The target is a bacterial BrnT family toxin.

Target sequence: MKFEWDENKAQSNLEKHKISFELAKELFKEPTVLSFQDNRFEYGEIREVAIGELYGVCLYVVFTLRGNIIRIISARKASVKERKAYYEYFKRTANRNSEENEGRGN

Starting minibinder: ELDEDEFGGPLIIPGGMEVEQRRAIYALFAAANAGSDEAFAILEEIFRTEHPLFLDSFRRWRRRVRRRLAQ

Backbone model:
Amino acid sequence: MKFEWDENKAQSNLEKHKISFELAKELFKEPTVLSFQDNRFEYGEIREVAIGELYGVCLYVVFTLRGNIIRIISARKASVKERKAYYEYFKRTANRNSEENEGRGN
Amino acid sequence: ELDEDEFGGPLIIPGGMEVEQRRAIYALFAAANAGSDEAFAILEEIFRTEHPLFLDSFRRWRRRVRRRLAQ
């Protein structure tokens, strides 16, 4: 998996959000990352969001695909609302798995 | 009850996926969204075998798309 970014953007993102793009690219290896396309298109480029937990921090990473390369656009901590939605997604999945694991056919 | 979609307006795609696999998934989504039953079947197999944590989300998305297509 190959990554690219604008180094000036990476530096300003680190200063503003305290999240390095080097850290953000580690998120893409995690199987529990949620990703989705942004509902809004910006001029000829589809932007995607990855949200997930790494080192106890819930991250929100904006990226796009350029050929076979992941271009990181921005990275920050997830907001309270975004973090809640992330954990709620897996809380619902975990509850279903626990009930099924206890031998329930439902 | 499940409220379908704080994330569910867009399709949720798993992390850890290589770029080529991600592109193939998007092509299948476009075909499924246009009504291809073969694309739905391929996507379900991918989610069922490789990304089971996302299978329920995919099936909810599939139900929404199929209802839209039936209108």
């Amino acid at each position: 998996m190959k990554f690219e970014w604008d180094e000036n953007k990476a530096q300003s993102n680190l200063e503003k959000h305290k999240i390095s793009f080097e850290l953000a690219k580690e998120l893409f290896k995690e199987p529990t990352v949620l990703s989705f396309q942004d509902n809004r298109f910006e001029y000829g480029e589809i932007r995607e969001v990855a949200i997930g937990e790494l080192y106890g921090v819930c991250l929100y990473v904006v990226f796009t695909l350029r050929g076979n390369i992941i271009r990181i656009i921005s990275a920050r901590k997830a907001s309270v609302k975004e973090r809640k939605a992330y954990y709620e997604y897996f809380k619902r999945t975990a509850n279903r798995n626990s009930e099924e694991n206890e031998g329930r056919g439902n | 009850e499940l409220d379908e979609d704080e994330f569910g307006g867009p399709l949720i795609i798993p992390g850890g996926m290589e770029v080529e696999q991600r592109r193939a998934i998007y092509a299948l989504f476009a075909a499924a969204n246009a009504g291809s039953d073969e694309a739905f079947a391929i996507l379900e197999e991918i989610f069922r075998t490789e990304h089971p944590l996302f299978l329920d989300s995919f099936r909810r998305w599939r139900r929404r798309v199929r209802r839209r297509l039936a209108q």

Every structure and every effect on binding here comes from computation, not experiment.

## Round 1: Phe7 and Gly15

Do Phe7Lys and Gly15Ile make the binder stick better? No, predicted binding is worse, so the starting design remains the current lead. Binder Phe7 rests against target Leu34, Phe36, Ala85 and Tyr86, while Gly15, in the same loop, forms a backbone hydrogen bond with target Val33. The variant cannot be placed reliably. Lysine may suit that greasy patch poorly, or isoleucine may strain the loop.

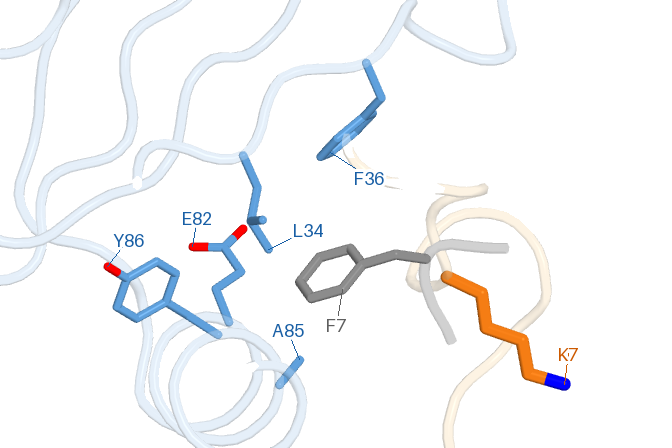
Phe7Lys near target Leu34, Phe36 and Tyr86, with the old side chain gray, the new one orange and target residues blue. These views use one predicted model apiece and draw its polar contacts as dashes; the description keeps to bonds found in a majority of the models.

## Round 2: Arg23

Should Arg23Glu go into affinity maturation? No; it seems to undermine predicted binding and is dropped. Arg23, in the binder's first helix, lies against target Leu65 and hydrogen-bonds to the backbone of target Gly67. No dependable complex emerges with glutamate, plausibly because it is shorter and cannot donate that bond.

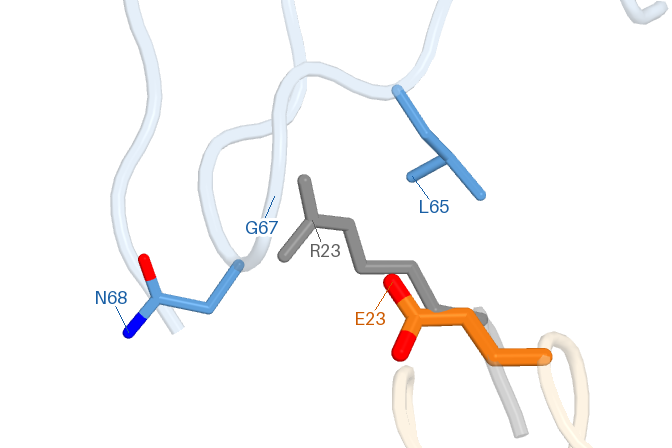
Arg23Glu beside target Leu65, Gly67 and Asn68.

## Round 3: Ile13 and Leu53

How do Ile13Val and Leu53Ala change affinity? They probably leave it unchanged in the model, and the current lead stays. Valine keeps the loop's backbone hydrogen bonds to target Ser35 but loses the packing there. Alanine, in the third helix, only grazes target Tyr89, to which Leu53 makes a backbone hydrogen bond. Binder Gly16 also loses its bond to target Phe28. These lost contacts appear dispensable.

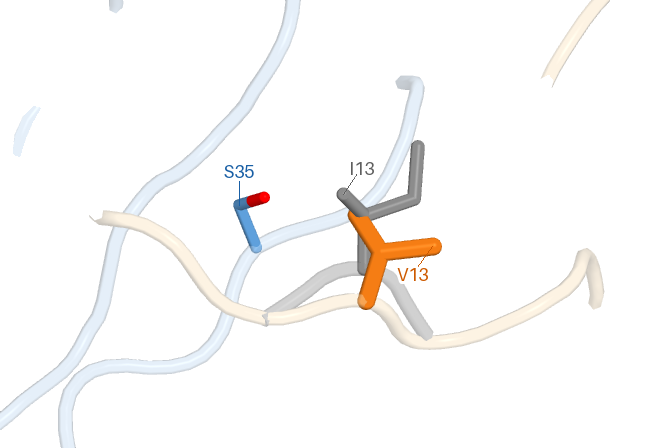
Ile13Val beside target Ser35.

## Round 4: Ile13, Gly16 and Arg23

Are Ile13Val, Gly16Asn and Arg23Glu together harmful or helpful? Harmful, the prediction suggests, so the set is dropped. The original residues hydrogen-bond to target Ser35, Phe28 and Gly67, respectively; the new contacts are uncertain. Arg23Glu hurts alone and could explain the loss, which leaves us little evidence about its companions.

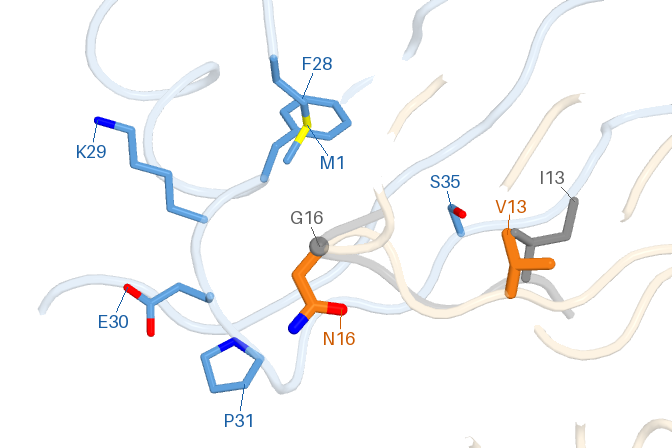
Gly16Asn and Ile13Val with target Phe28, Lys29, Glu30 and Ser35.

## Round 5: Gly15 and Arg22

Would you expect Gly15Glu with Arg22Val to tighten binding? The model says they weaken it, and neither is kept. Arg22, in the binder's first helix, forms a salt bridge with target Glu48, hydrogen-bonds to target Ser35 and touches target Leu65. The variant has no trustworthy placement. Valine cannot supply those polar contacts, although losing the flexible glycine beside target Val33 may also matter.

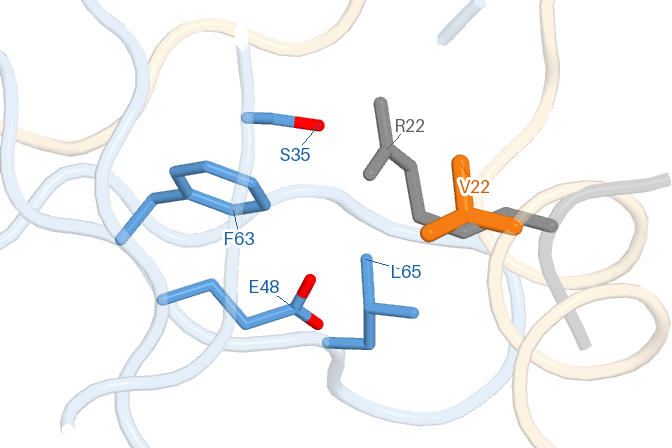
Arg22Val among target Ser35, Glu48, Phe63 and Leu65.

## Round 6: Gly16

Should Gly16Asn alone go forward? Yes; it gives a large boost to predicted binding and makes this variant the current lead. The loop trades glycine's backbone hydrogen bond to target Phe28 for packing against target Lys29 and Glu30, charged residues that may welcome a polar amide. Binder Ile12, Glu18 and Asp56 also gain contacts with target Tyr89, Met1 and Arg96, respectively, while binder Ile13 loses a hydrogen bond to target Ser35. In round 4, Arg23Glu probably masks this benefit.

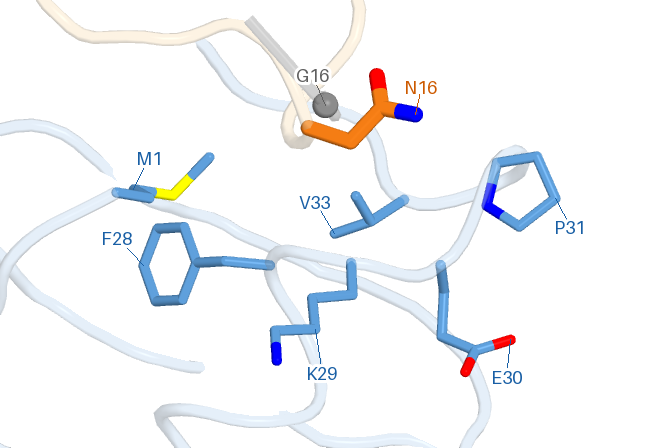
Gly16Asn beside target Phe28, Lys29 and Glu30.

## Round 7: Glu18, Arg22 and Phe54

What do Glu18Asp, Arg22Phe and Phe54Pro do to affinity? They lower it sharply in the prediction, and the current lead stands. Binder Glu18 contacts target Met1, binder Arg22 pairs with target Glu48, and binder Phe54 rests on target Leu34 and Tyr89. With no reliable structure for the variant, we can only infer causes: phenylalanine cannot form the salt bridge, and proline removes an aromatic ring and may distort the third helix.

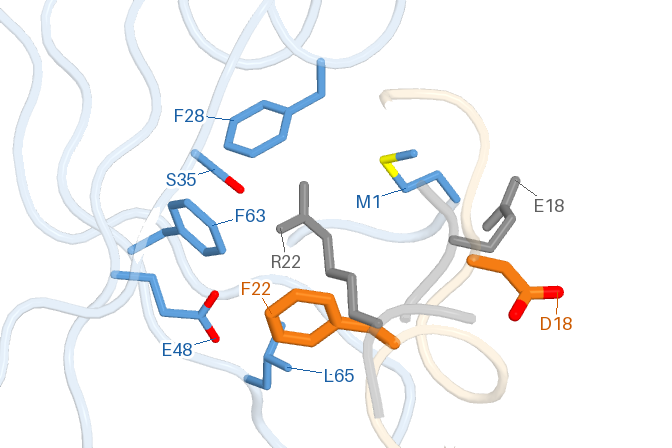
Arg22Phe and Glu18Asp with target Met1, Ser35, Glu48 and Leu65.

## Round 8: Asp56

Is Asp56Glu harmful or helpful? Neither, by the calculation, so Asp56 stays. From the binder's third helix, either side chain lies against target Arg96 and forms a salt bridge with it. That flexible partner seems to accommodate both lengths of acid.

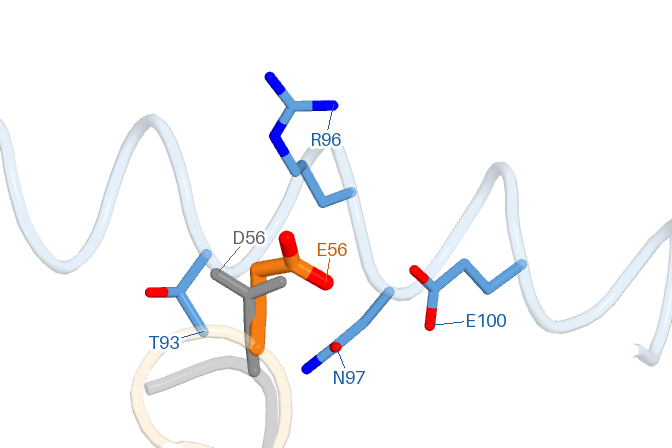
Asp56Glu near target Thr93, Arg96 and Glu100.

## Round 9: Pro10 and Phe54

Do Pro10Ala and Phe54Trp improve the binder's grip? No, computed binding worsens, and both are dropped. Alanine keeps proline's contact with target Phe36. Tryptophan, however, meets target Val33 instead of Leu34 and Tyr89, and binder Asp56 stops packing against target Arg96. The larger ring may shift the third helix, though alanine could share the blame.

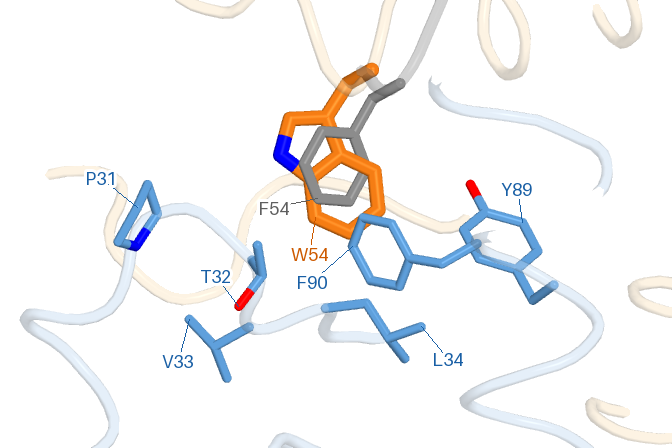
Phe54Trp with target Val33, Leu34 and Tyr89.

## Round 10: Leu2 and Met17

Do Leu2Glu and Met17Leu belong in affinity maturation? Yes; they seem to boost predicted binding, and both join the current lead. Their own contacts do not explain why: before and after, binder position 2 has no lasting target contact and position 17 only brushes target Met1. Elsewhere, binder Glu6 gains packing with target Glu88 and a salt bridge with target Arg92, and binder Ile12 reaches target Phe36. Binder Arg60 also no longer sits near target Arg96, perhaps easing repulsion.

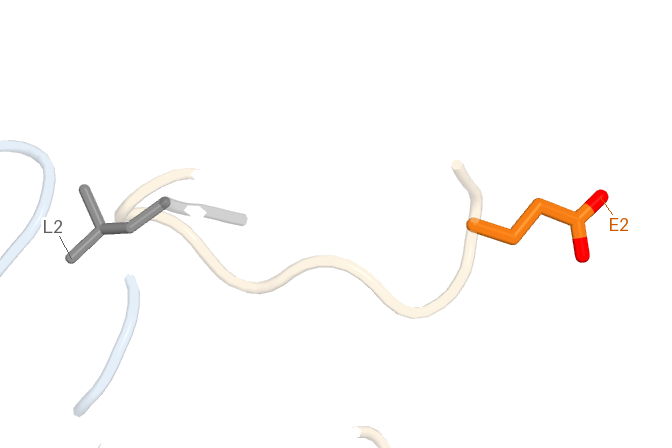
Leu2Glu, with no target residue near enough to draw.

## Round 11: Ile13, Asn16 and Pro52

How does affinity respond to Ile13Phe, Asn16Met and Pro52Arg? It is predicted to fall steeply, so none is kept. Binder Ile13 pairs its backbone with target Ser35, binder Asn16 meets target Lys29 and Glu30, and binder Pro52 has no steady partner. The new arrangement is uncertain. A bulky ring might disturb the backbone pairing, or methionine might suit the charged patch poorly, but we cannot separate the three substitutions.

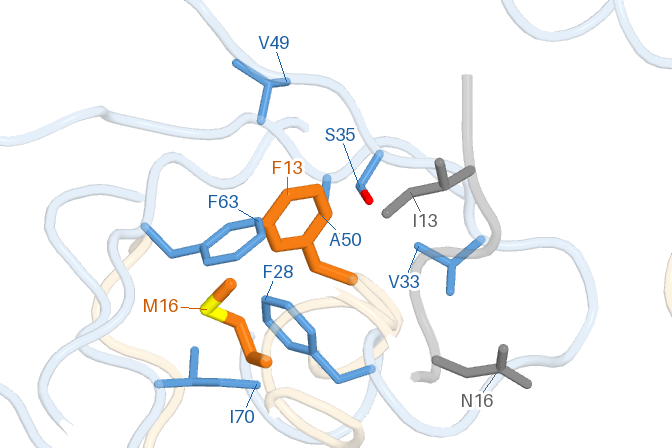
Asn16Met and Ile13Phe with target Phe28, Val33, Ser35 and Phe63.

## Round 12: Glu1

Does Glu1Asn help or harm? Apparently neither: predicted binding is about the same, and the current lead is retained. Neither side chain at this end of the binder makes a lasting contact with the target.

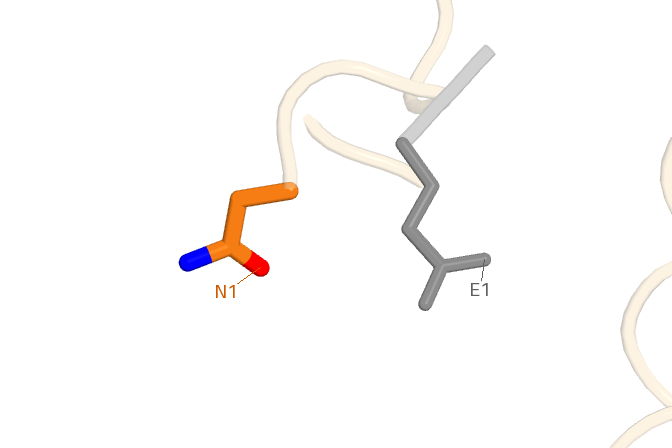
Glu1Asn, with no target residue within drawing range.

## Round 13: Asn16 and Val19

In your view, do Asn16Tyr and Val19Ile make the binder hold tighter? No, modelled binding stays roughly where it is, and neither is adopted. Tyrosine lies against target Pro31 and Val33 in place of Lys29 and Glu30. Isoleucine, in the first helix, keeps valine's contacts with target Leu65, Asn68, Ile69 and Ile70. Binder Glu4 gains a backbone hydrogen bond to target Arg92 as binder Phe54 leaves target Tyr89, so gains and losses may cancel.

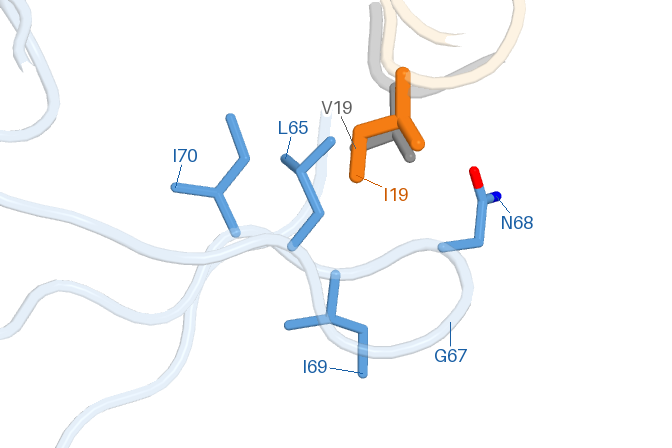
Val19Ile among target Leu65, Asn68, Ile69 and Ile70.

## Round 14: Val19

Should Val19Arg be carried forward? No; it severely undermines predicted binding. Valine occupies the largely hydrophobic site around target Leu65, Ile69 and Ile70, and the arginine variant finds no convincing fit. Since isoleucine appears tolerated, the likely trouble is burying a long, charged side chain.

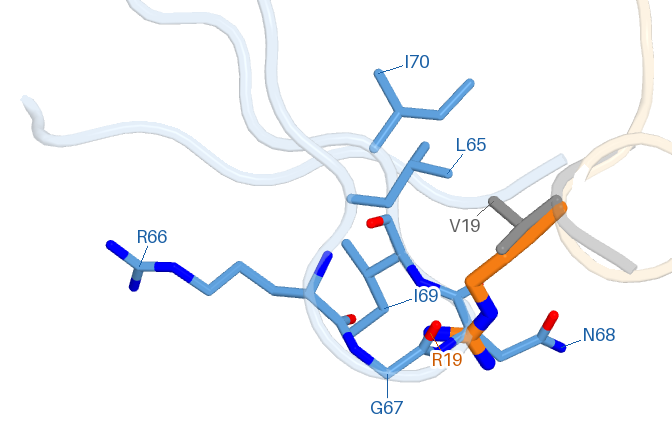
Val19Arg among target Leu65, Arg66, Asn68 and Ile70.

## Round 15: Glu1, Pro10 and Phe29

How do Glu1Asn, Pro10Leu and Phe29Glu change affinity? They probably raise it, according to the model, and all three enter the current lead. Leucine, like proline, rests on target Phe36 and may cover its ring better. Glu29, in the binder's first helix, lightly touches target Gln37, whereas phenylalanine has no steady contact. Binder Arg59 gains a salt bridge with target Glu100, while binder Phe7 loses target Tyr86. Glu1Asn is neutral alone, which points toward the other two without singling out either.

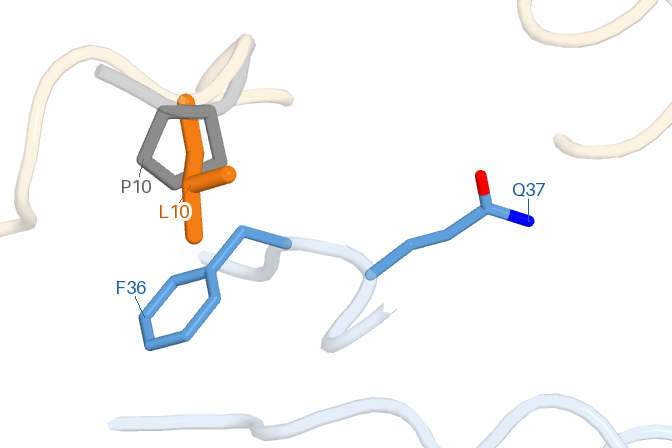
Pro10Leu beside target Phe36 and Gln37.

## Round 16: Ile12, Phe54 and Ser57

Are Ile12Asn, Phe54Trp and Ser57Met harmful or helpful? Very harmful to predicted binding, so the current lead holds. All three original residues touch target Tyr89; the isoleucine and phenylalanine also meet target Leu34, and the isoleucine reaches target Phe36. The variant's contacts cannot be assigned with confidence. Putting a polar amide and two larger side chains into one hydrophobic cluster plausibly disrupts it.

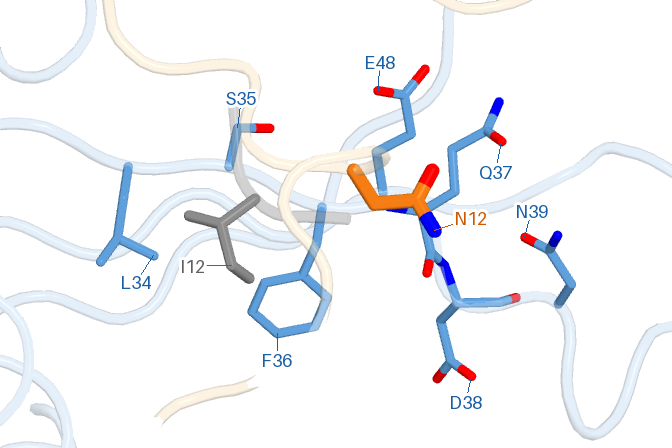
Ile12Asn near target Leu34, Ser35 and Phe36.

## What the target wants

The best design overall comes from round 15. It carries Glu1Asn, Leu2Glu, Pro10Leu, Gly16Asn, Met17Leu and Phe29Glu, and is predicted to bind far better than the start.

Final sequence: NEDEDEFGGLLIIPGNLEVEQRRAIYALEAAANAGSDEAFAILEEIFRTEHPLFLDSFRRWRRRVRRRLAQ

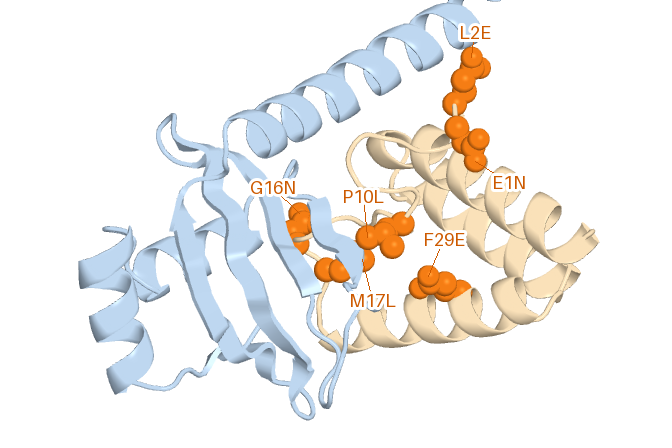
The final complex, with the target pale blue, the binder pale orange and side chains that differ from the start as orange spheres.

The predictions favor hydrophobic binder residues, Phe7, Leu10, Ile12 and Phe54, over the target surface formed by Leu34, Phe36 and Tyr89. Alongside them, binder Ile13 and Gly15 pair their backbones with target Ser35 and Val33. Asparagine in place of glycine at binder position 16 gives the clearest single gain, although tyrosine also appears acceptable when paired with Val19Ile.

In the binder's first helix, they favor valine or isoleucine at 19, Arg22 and Tyr26 facing target Glu48, and Arg23 reaching the backbone of target Gly67; the tyrosine's role rests on its contacts alone. In the third helix, either acid at 56 pairs with target Arg96, and binder Arg59 pairs with target Glu100.

They argue most directly against arginine at binder position 19 and glutamate at 23. Replacing binder Gly15 or Arg22, making 7 or 12 polar, enlarging 13, or putting tryptophan or proline at 54 also looks unfavorable, though that evidence comes only from combined substitutions.